# Substitutions in a minibinder against a phenylalanine–tRNA ligase domain

The target was the tRNA-binding domain of the phenylalanine–tRNA ligase beta subunit from *Corynebacterium glutamicum*.

Target sequence: PETTGPLVFGRVETIEELTEFKKPIRHCHVNVGDANGTGELQSIVCGARNFKEGDTVVVSLPGAVLPGDFAISARETYGRMSAGMICSASELGLADKQNSGIITLDPSYGEPGEDAR

Starting binder sequence: HPMTDKELSEFADAVFDALENGEDADAVMREHIERFGVSKADVHHLYMIHANELSAGNRERLLAIMLRWLAQ

In silico complex, binder last:
């Protein structure tokens, strides 16, 4: 039950806090190299707050299928485009059942757009 | 008929409260789907945006509930 499709390293370039909703919401632009087919920054909306600009993260891009046959897609929500999911330990199959939030990594783990499997 | 952003935020909050309190989150999700017209796409998007806020255990429970719903 491994993830199929594009699962890549990304670098968080910008974070915009959306403060008008009951739940905290962040609109991020993430550098995923050319993995998105365009080389443009990837627009992702994320509710997690345990990361900052400059962090290296793991991104599942539209077309990826996570364990459990959960397909990743793009959609506008909270007034912004969300084209992918920034992954937690669960999406990567890691045994970190007590942590919440996304995984952040040292930049040396990989370059934006490299396969993160 | 897509949910508004406000409705999605409130839907997510209700489901997450149930998960965190050990309550029947599946029933809460079903009730919202049936009574308020939540689509399968809205449920899918709840996970994509908000699931990373949850503990790993509650995220797994949410995913299991969602996959059962989406398979119907």
């Amino acid at each position: 039950p491994e993830t199929t499709g594009p699962l890549v390293f990304g670098r968080v370039e910008t974070i915009e806090e959306l403060t008008e909703f009951k739940k905290p919401i962040r609109h991020c632009h993430v550098n995923v190299g050319d993995a998105n087919g365009t080389g443009e920054l990837q627009s992702i909306v994320c509710g997690a707050r345990n990361f900052k600009e400059g962090d290296t993260v793991v991104v599942s891009l539209p077309g990826a299928v996570l364990p459990g046959d959960f397909a990743i897609s793009a959609r506008e929500t909270y007034g912004r485009m969300s084209a992918g999911m920034i992954c937690s330990a669960s999406e990567l199959g890691l045994a970190d059942k007590q942590n919440s939030g996304i995984i952040t990594l040292d930049p040396s783990y990989g370059e934006p757009g490299e396969d993160a499997r | 008929h897509p949910m508004t952003d406000k409705e999605l935020s409130e839907f997510a909050d209700a489901v997450f409260d149930a998960l965190e309190n050990g309550e029947d989150a599946d029933a809460v999700m079903r009730e919202h789907i049936e009574r308020f017209g939540v689509s399968k796409a809205d449920v899918h998007h709840l996970y994509m945006i908000h699931a990373n806020e949850l503990s790993a255990g509650n995220r797994e429970r949410l995913l299991a509930i969602m996959l059962r719903w989406l398979a119907q």

All structures and binding effects were computed rather than measured.

## Trial 1: L63I

The binder was modified through L63I, and its predicted affinity held steady. Neither leucine nor its isomer made a persistent target contact from this position in helix 4. The starting design remained the incumbent, the best design so far and the basis for the next trial.

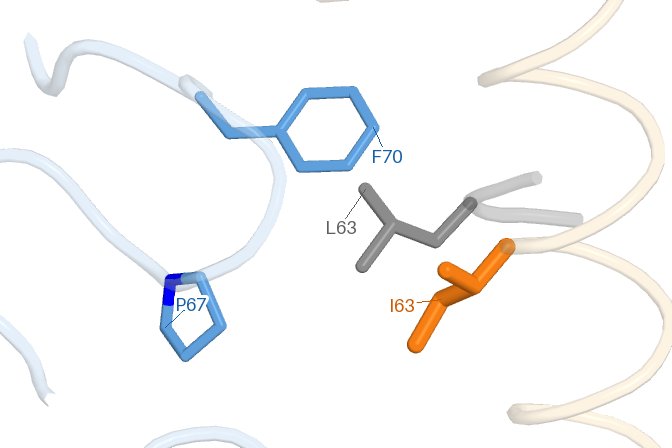
L63I near target Pro67 and Phe70, with the old side chain gray, the new one orange and target residues blue. Throughout, dashed lines are the polar contacts of just the one model drawn; the text counts only contacts that most of the models share.

## Trial 2: E60D

The E60D form was predicted to perform on a par with the incumbent. Binder Glu60, in helix 4, had no stable target contact, and the shorter aspartate kept the charge while only grazing target Ser90. It was not adopted.

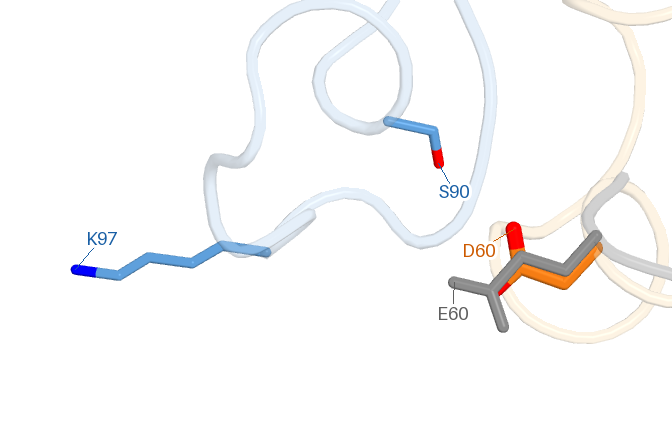
E60D with target Ser90 and Lys97.

## Trial 3: L8F

In the L8F variant, modelled recognition of the target improved. Both residues packed against target Tyr78 from helix 1, but the larger, aromatic phenylalanine may have fitted that ring better. Elsewhere, binder Asp13 switched its salt bridge from target Lys22 to Lys23, and binder Ile49 lost its packing on Tyr78. L8F was carried forward.

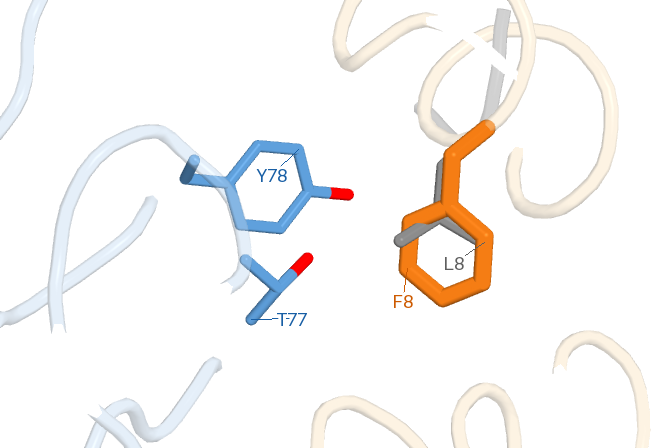
L8F with target Thr77 and Tyr78.

## Trial 4: H45A and M48Q

For H45A with M48Q, both in helix 3, the predicted change in binding was an increase. Alanine kept the histidine's contact with target Arg75 but gave up Thr77. Methionine had rested against target Phe70, Ile72 and Gly84; glutamine packed on Phe70, Ile72 and Met85 and hydrogen-bonded to the backbone of Ser73 and Gly84.

The amide plausibly satisfied backbone groups that methionine could not, although neither substitution was tested alone. Both entered the incumbent.

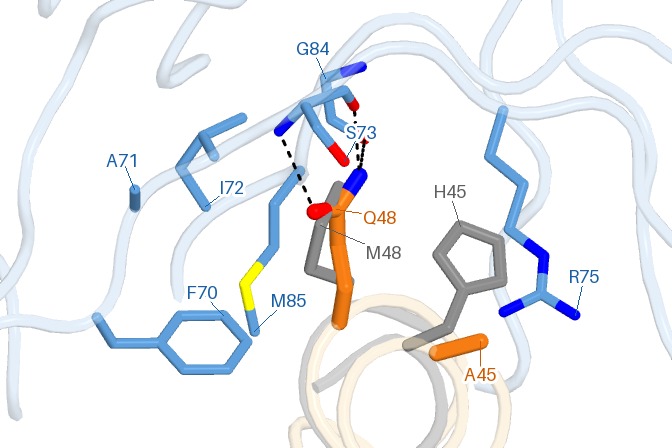
H45A and M48Q with target residues including Phe70, Ser73, Arg75 and Gly84.

## Trial 5: A41E

Put simply, A41E was predicted to leave the binder holding on as before. This helix 3 position hydrogen-bonded to target Arg75 through its backbone with either residue, and glutamate added no salt bridge. Alanine was retained.

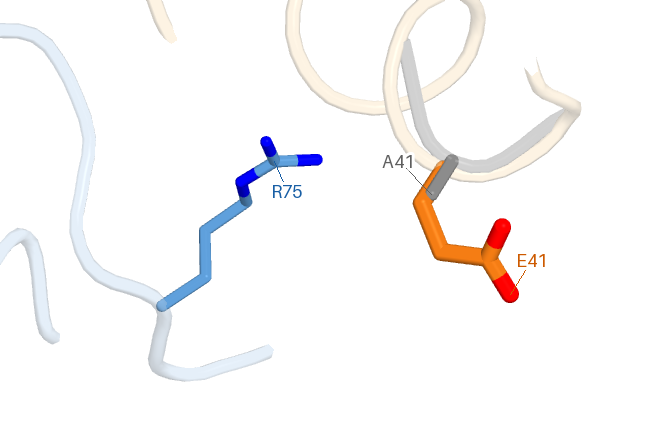
A41E with target Arg75.

## Trial 6: S55T and R59V

The computed effect of S55T with R59V on target engagement was negligible. At binder loop position 55, serine and threonine alike only brushed target Ser100. In helix 4, valine replaced arginine's hydrogen bonds to target Ser88 and Ser90 with packing on Ser90, while binder Asp42 lost its salt bridge to target Arg75. These polar contacts appeared dispensable in this combination, but the incumbent stood.

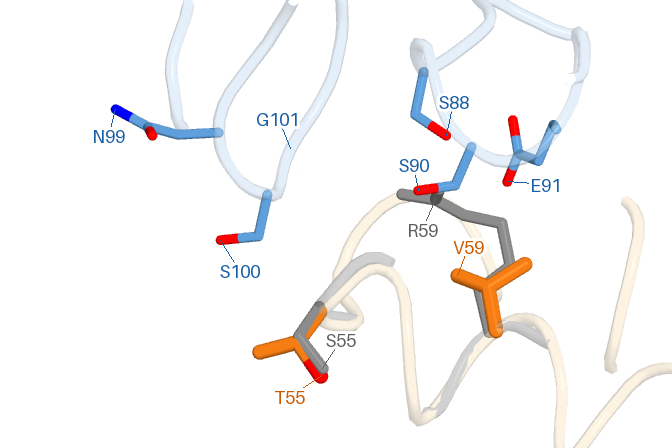
S55T and R59V with target residues including Ser88, Ser90 and Ser100.

## Trial 7: M66V

With the binder modified through M66V, predicted affinity rose. Both side chains lay against target Phe70 from helix 4. Binder Leu67 now also reached that ring, and binder Arg59 gained a salt bridge to target Asp96. The compact valine may have let the helix settle more favorably against the target. M66V joined L8F, H45A and M48Q in the incumbent.

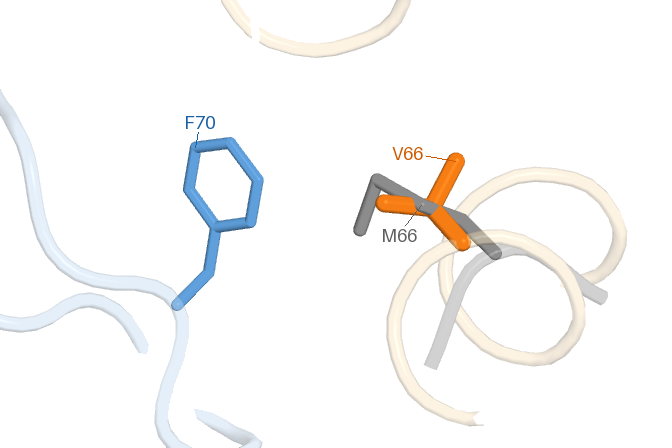
M66V with target Phe70.

## Trial 8: A41D

Against the target, the A41D form was computed to match the incumbent. Aspartate, like alanine and glutamate, bonded to target Arg75 through its backbone, which probably explained why the side chain mattered little. It was not kept.

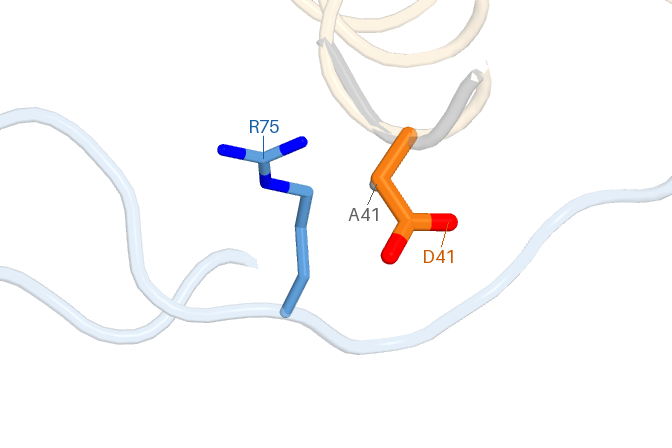
A41D with target Arg75.

## Trial 9: D5S

In the D5S variant, predicted recognition was about equal to the incumbent's. Serine preserved the aspartate's packing on target Phe21 and Tyr78 but lost its hydrogen bonds to the backbone of Tyr78 and Gly79. Those bonds from helix 1 apparently contributed little, perhaps because water could replace them. Aspartate stayed.

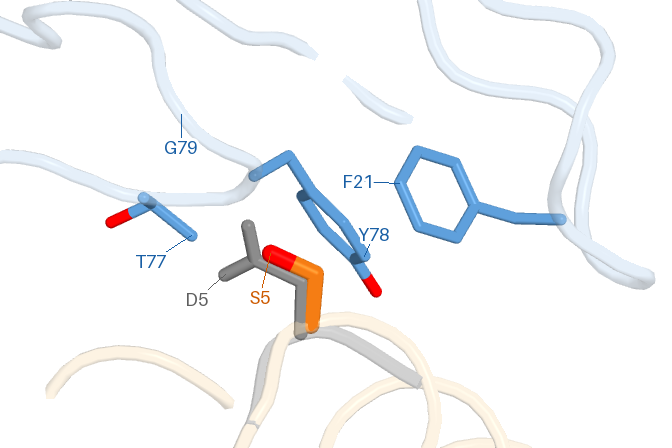
D5S with target Phe21, Thr77, Tyr78 and Gly79.

## Trial 10: L54N and A56Y

For L54N with A56Y, the modelled change in binding was a decrease. Binder loop position 54 made only glancing contacts before and after. In helix 4, Ala56 had packed on target Asp96 and shared a backbone hydrogen bond with target Asn99, whereas tyrosine merely skimmed Asn99. The ring may have been too bulky for that close approach, though losing the leucine could also have contributed. The pair was set aside.

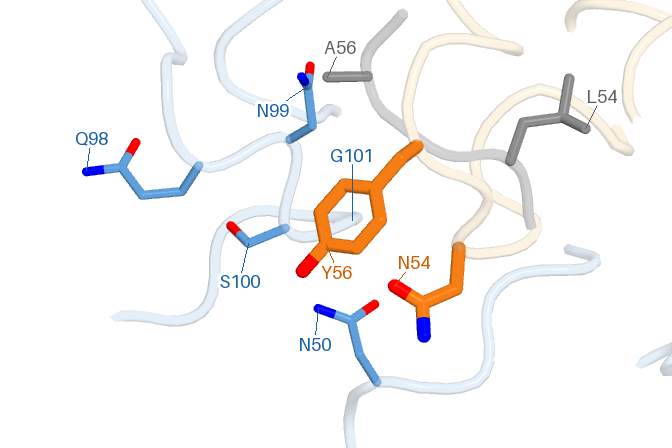
L54N and A56Y, with the old binder laid onto the new pose, near target residues including Asn99, Ser100 and Gly101.

## Trial 11: Q48N

In short, Q48N was predicted to make the binder hold far less tightly. Asparagine, one methylene shorter, lost glutamine's hydrogen bonds to the backbone of target Ser73 and Gly84, and hardly met Phe70, Ile72 or Met85. Since the amide was unchanged, the site appeared to demand reach as well as polarity. Glutamine was retained.

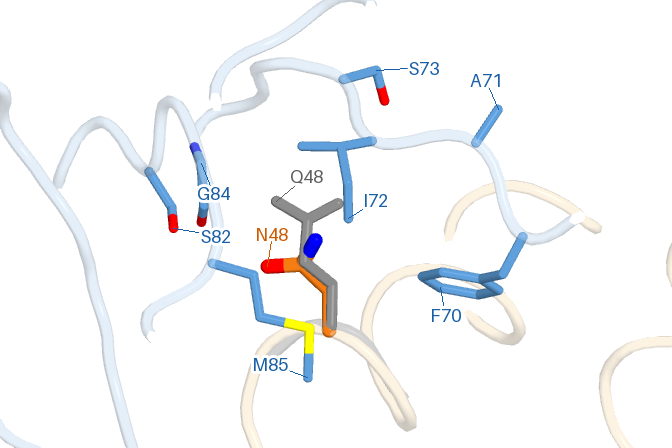
Q48N with target residues including Phe70, Ile72, Ser73, Gly84 and Met85.

## Trial 12: N52H and L67G

N52H with L67G left computed target engagement comparable to the incumbent's. In helix 3, histidine kept asparagine's hydrogen bonds to target Ile86, Glu91 and Gly101, lost the one to Ser88, and added packing on Ala48 and Met85. Glycine removed the leucine's contacts with target Gly68 and Phe70. A gain may have offset a loss, or both substitutions may have been neutral. Neither was carried forward.

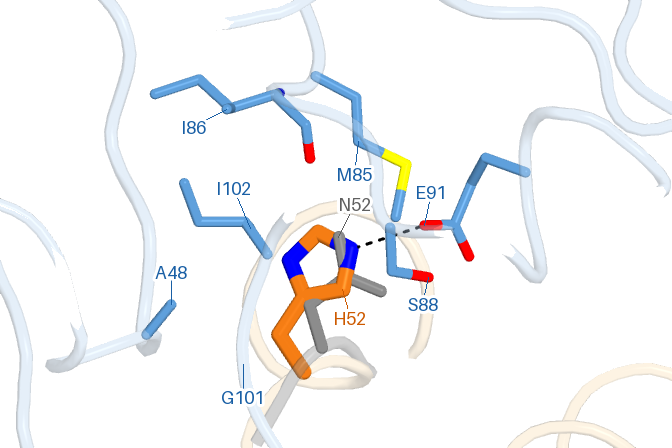
N52H with target residues including Ala48, Met85, Ile86 and Glu91.

## Trial 13: S9T

The binder was altered through S9T, and its expected affinity stayed level. Serine, in helix 1, had hydrogen-bonded to the backbone of target Lys22 and Lys23 and packed on Tyr78. Threonine lost those bonds but lay against both Lys23 and Tyr78, suggesting that the bonds were not essential. The incumbent was unchanged.

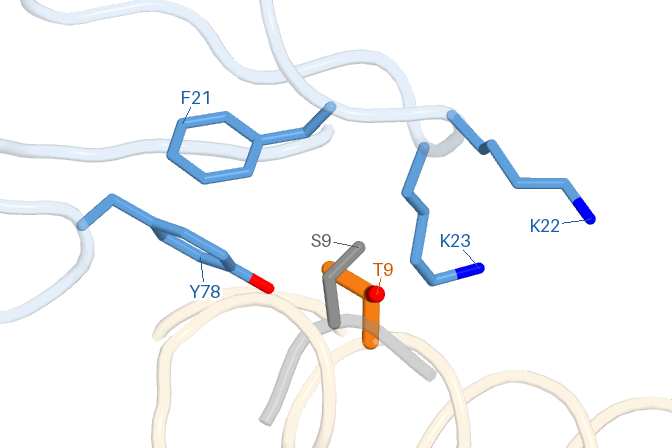
S9T with target Phe21, Lys22, Lys23 and Tyr78.

## Trial 14: L67K

The L67K form performed about as well as the incumbent in the predictions. Leucine had contacted target Gly68 and Phe70; lysine kept only Gly68, adding a hydrogen bond to its backbone. Binder Val66 also left Phe70, and binder Asp42 and Arg59 lost their salt bridges. The contacts did not explain why these losses were tolerated. Leucine stayed.

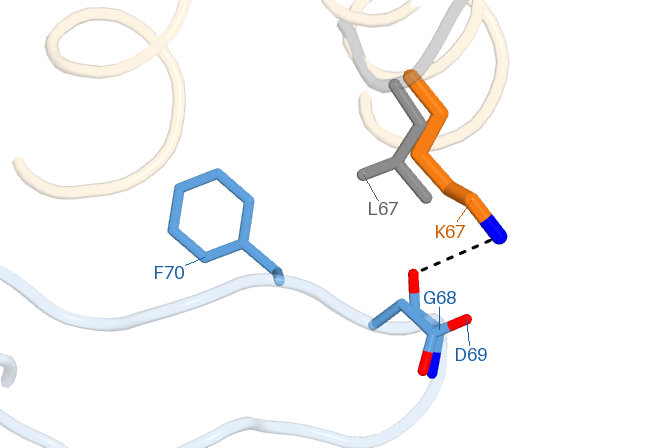
L67K with target Gly68, Asp69 and Phe70.

## Trial 15: Y47L and Q48K

In the variant carrying Y47L and Q48K, predicted recognition was far poorer than in the incumbent. Leucine, in helix 3, kept the tyrosine's packing on target Phe70 but lost Met85 and the hydrogen bond to Glu91. Lysine bonded to the backbone of target Ser73 and Ser82, rather than Ser73 and Gly84, and gave up glutamine's packing on Phe70 and Ile72. Either substitution could have caused the decline, and both were discarded.

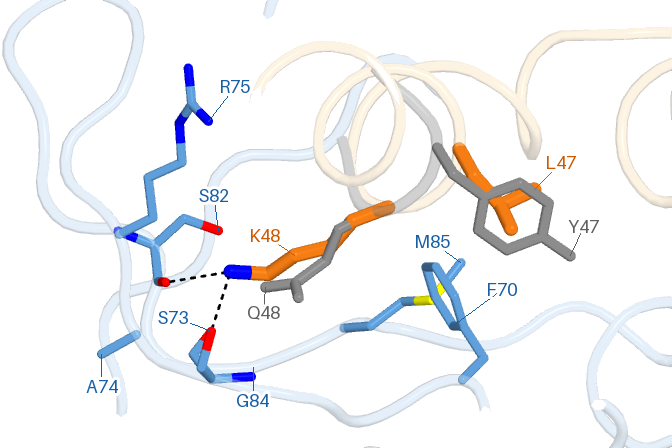
Y47L and Q48K with target residues including Phe70, Ser73, Ser82 and Met85.

## Trial 16: L54E

The modelled effect of L54E was reduced target engagement. Leucine had only grazed target Asn99, Ser100 and Gly101, and glutamate still grazed the latter two, so direct contacts offered little explanation. Both variants with a polar residue here fared worse, hinting that leucine helped shape the binder's loop. It was retained.

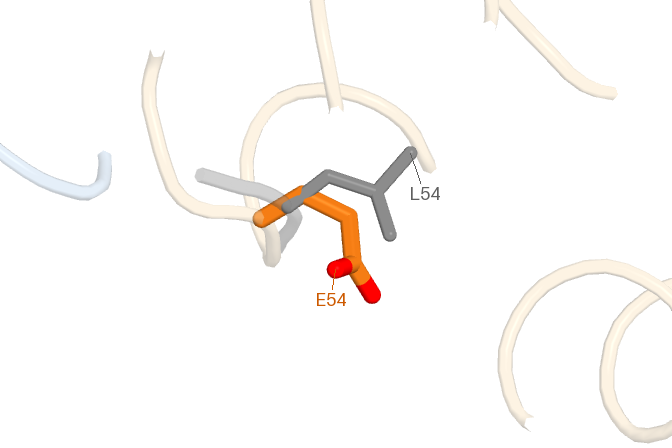
L54E, with no target residue close enough to be drawn.

## The final design

The best design was that of trial 7, carrying L8F, H45A, M48Q and M66V. It was predicted to bind far better than the start, with a confidently modelled interface.

Final binder sequence: HPMTDKEFSEFADAVFDALENGEDADAVMREHIERFGVSKADVHALYQIHANELSAGNRERLLAIVLRWLAQ

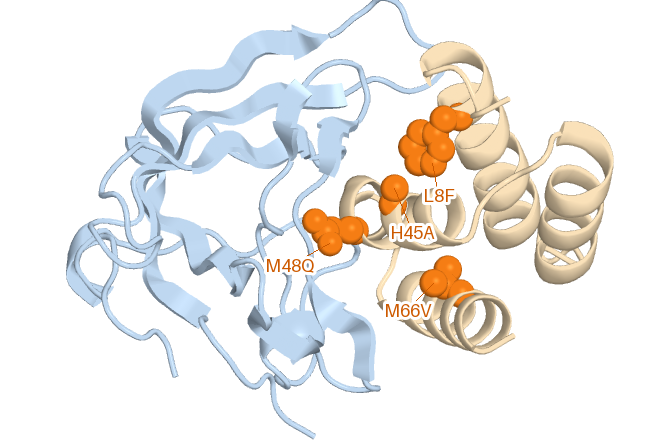
The final complex, with the target pale blue, the binder pale orange and side chains differing from the start as orange spheres.

## What the target wanted from a binder

The predictions favored an interface centered on binder helix 3. Position 48 suited glutamine, long enough to bond to the target backbone at Ser73 and Gly84 while packing on Phe70, Ile72 and Met85. It was accompanied by a small Ala45, by Tyr47 bonding to target Glu91, and by a hydrogen-bonding residue at 52. On the flanking helices, the predictions preferred aromatic Phe8 against target Tyr78 and compact Val66 against target Phe70.

They disfavored shortening binder Gln48, replacing Leu54 with an acid, and the pairs Y47L with Q48K and L54N with A56Y. Binder positions 5, 9, 41, 60, 63 and 67 tolerated the substitutions tried without predicted gain, even when an acid was placed near target Arg75.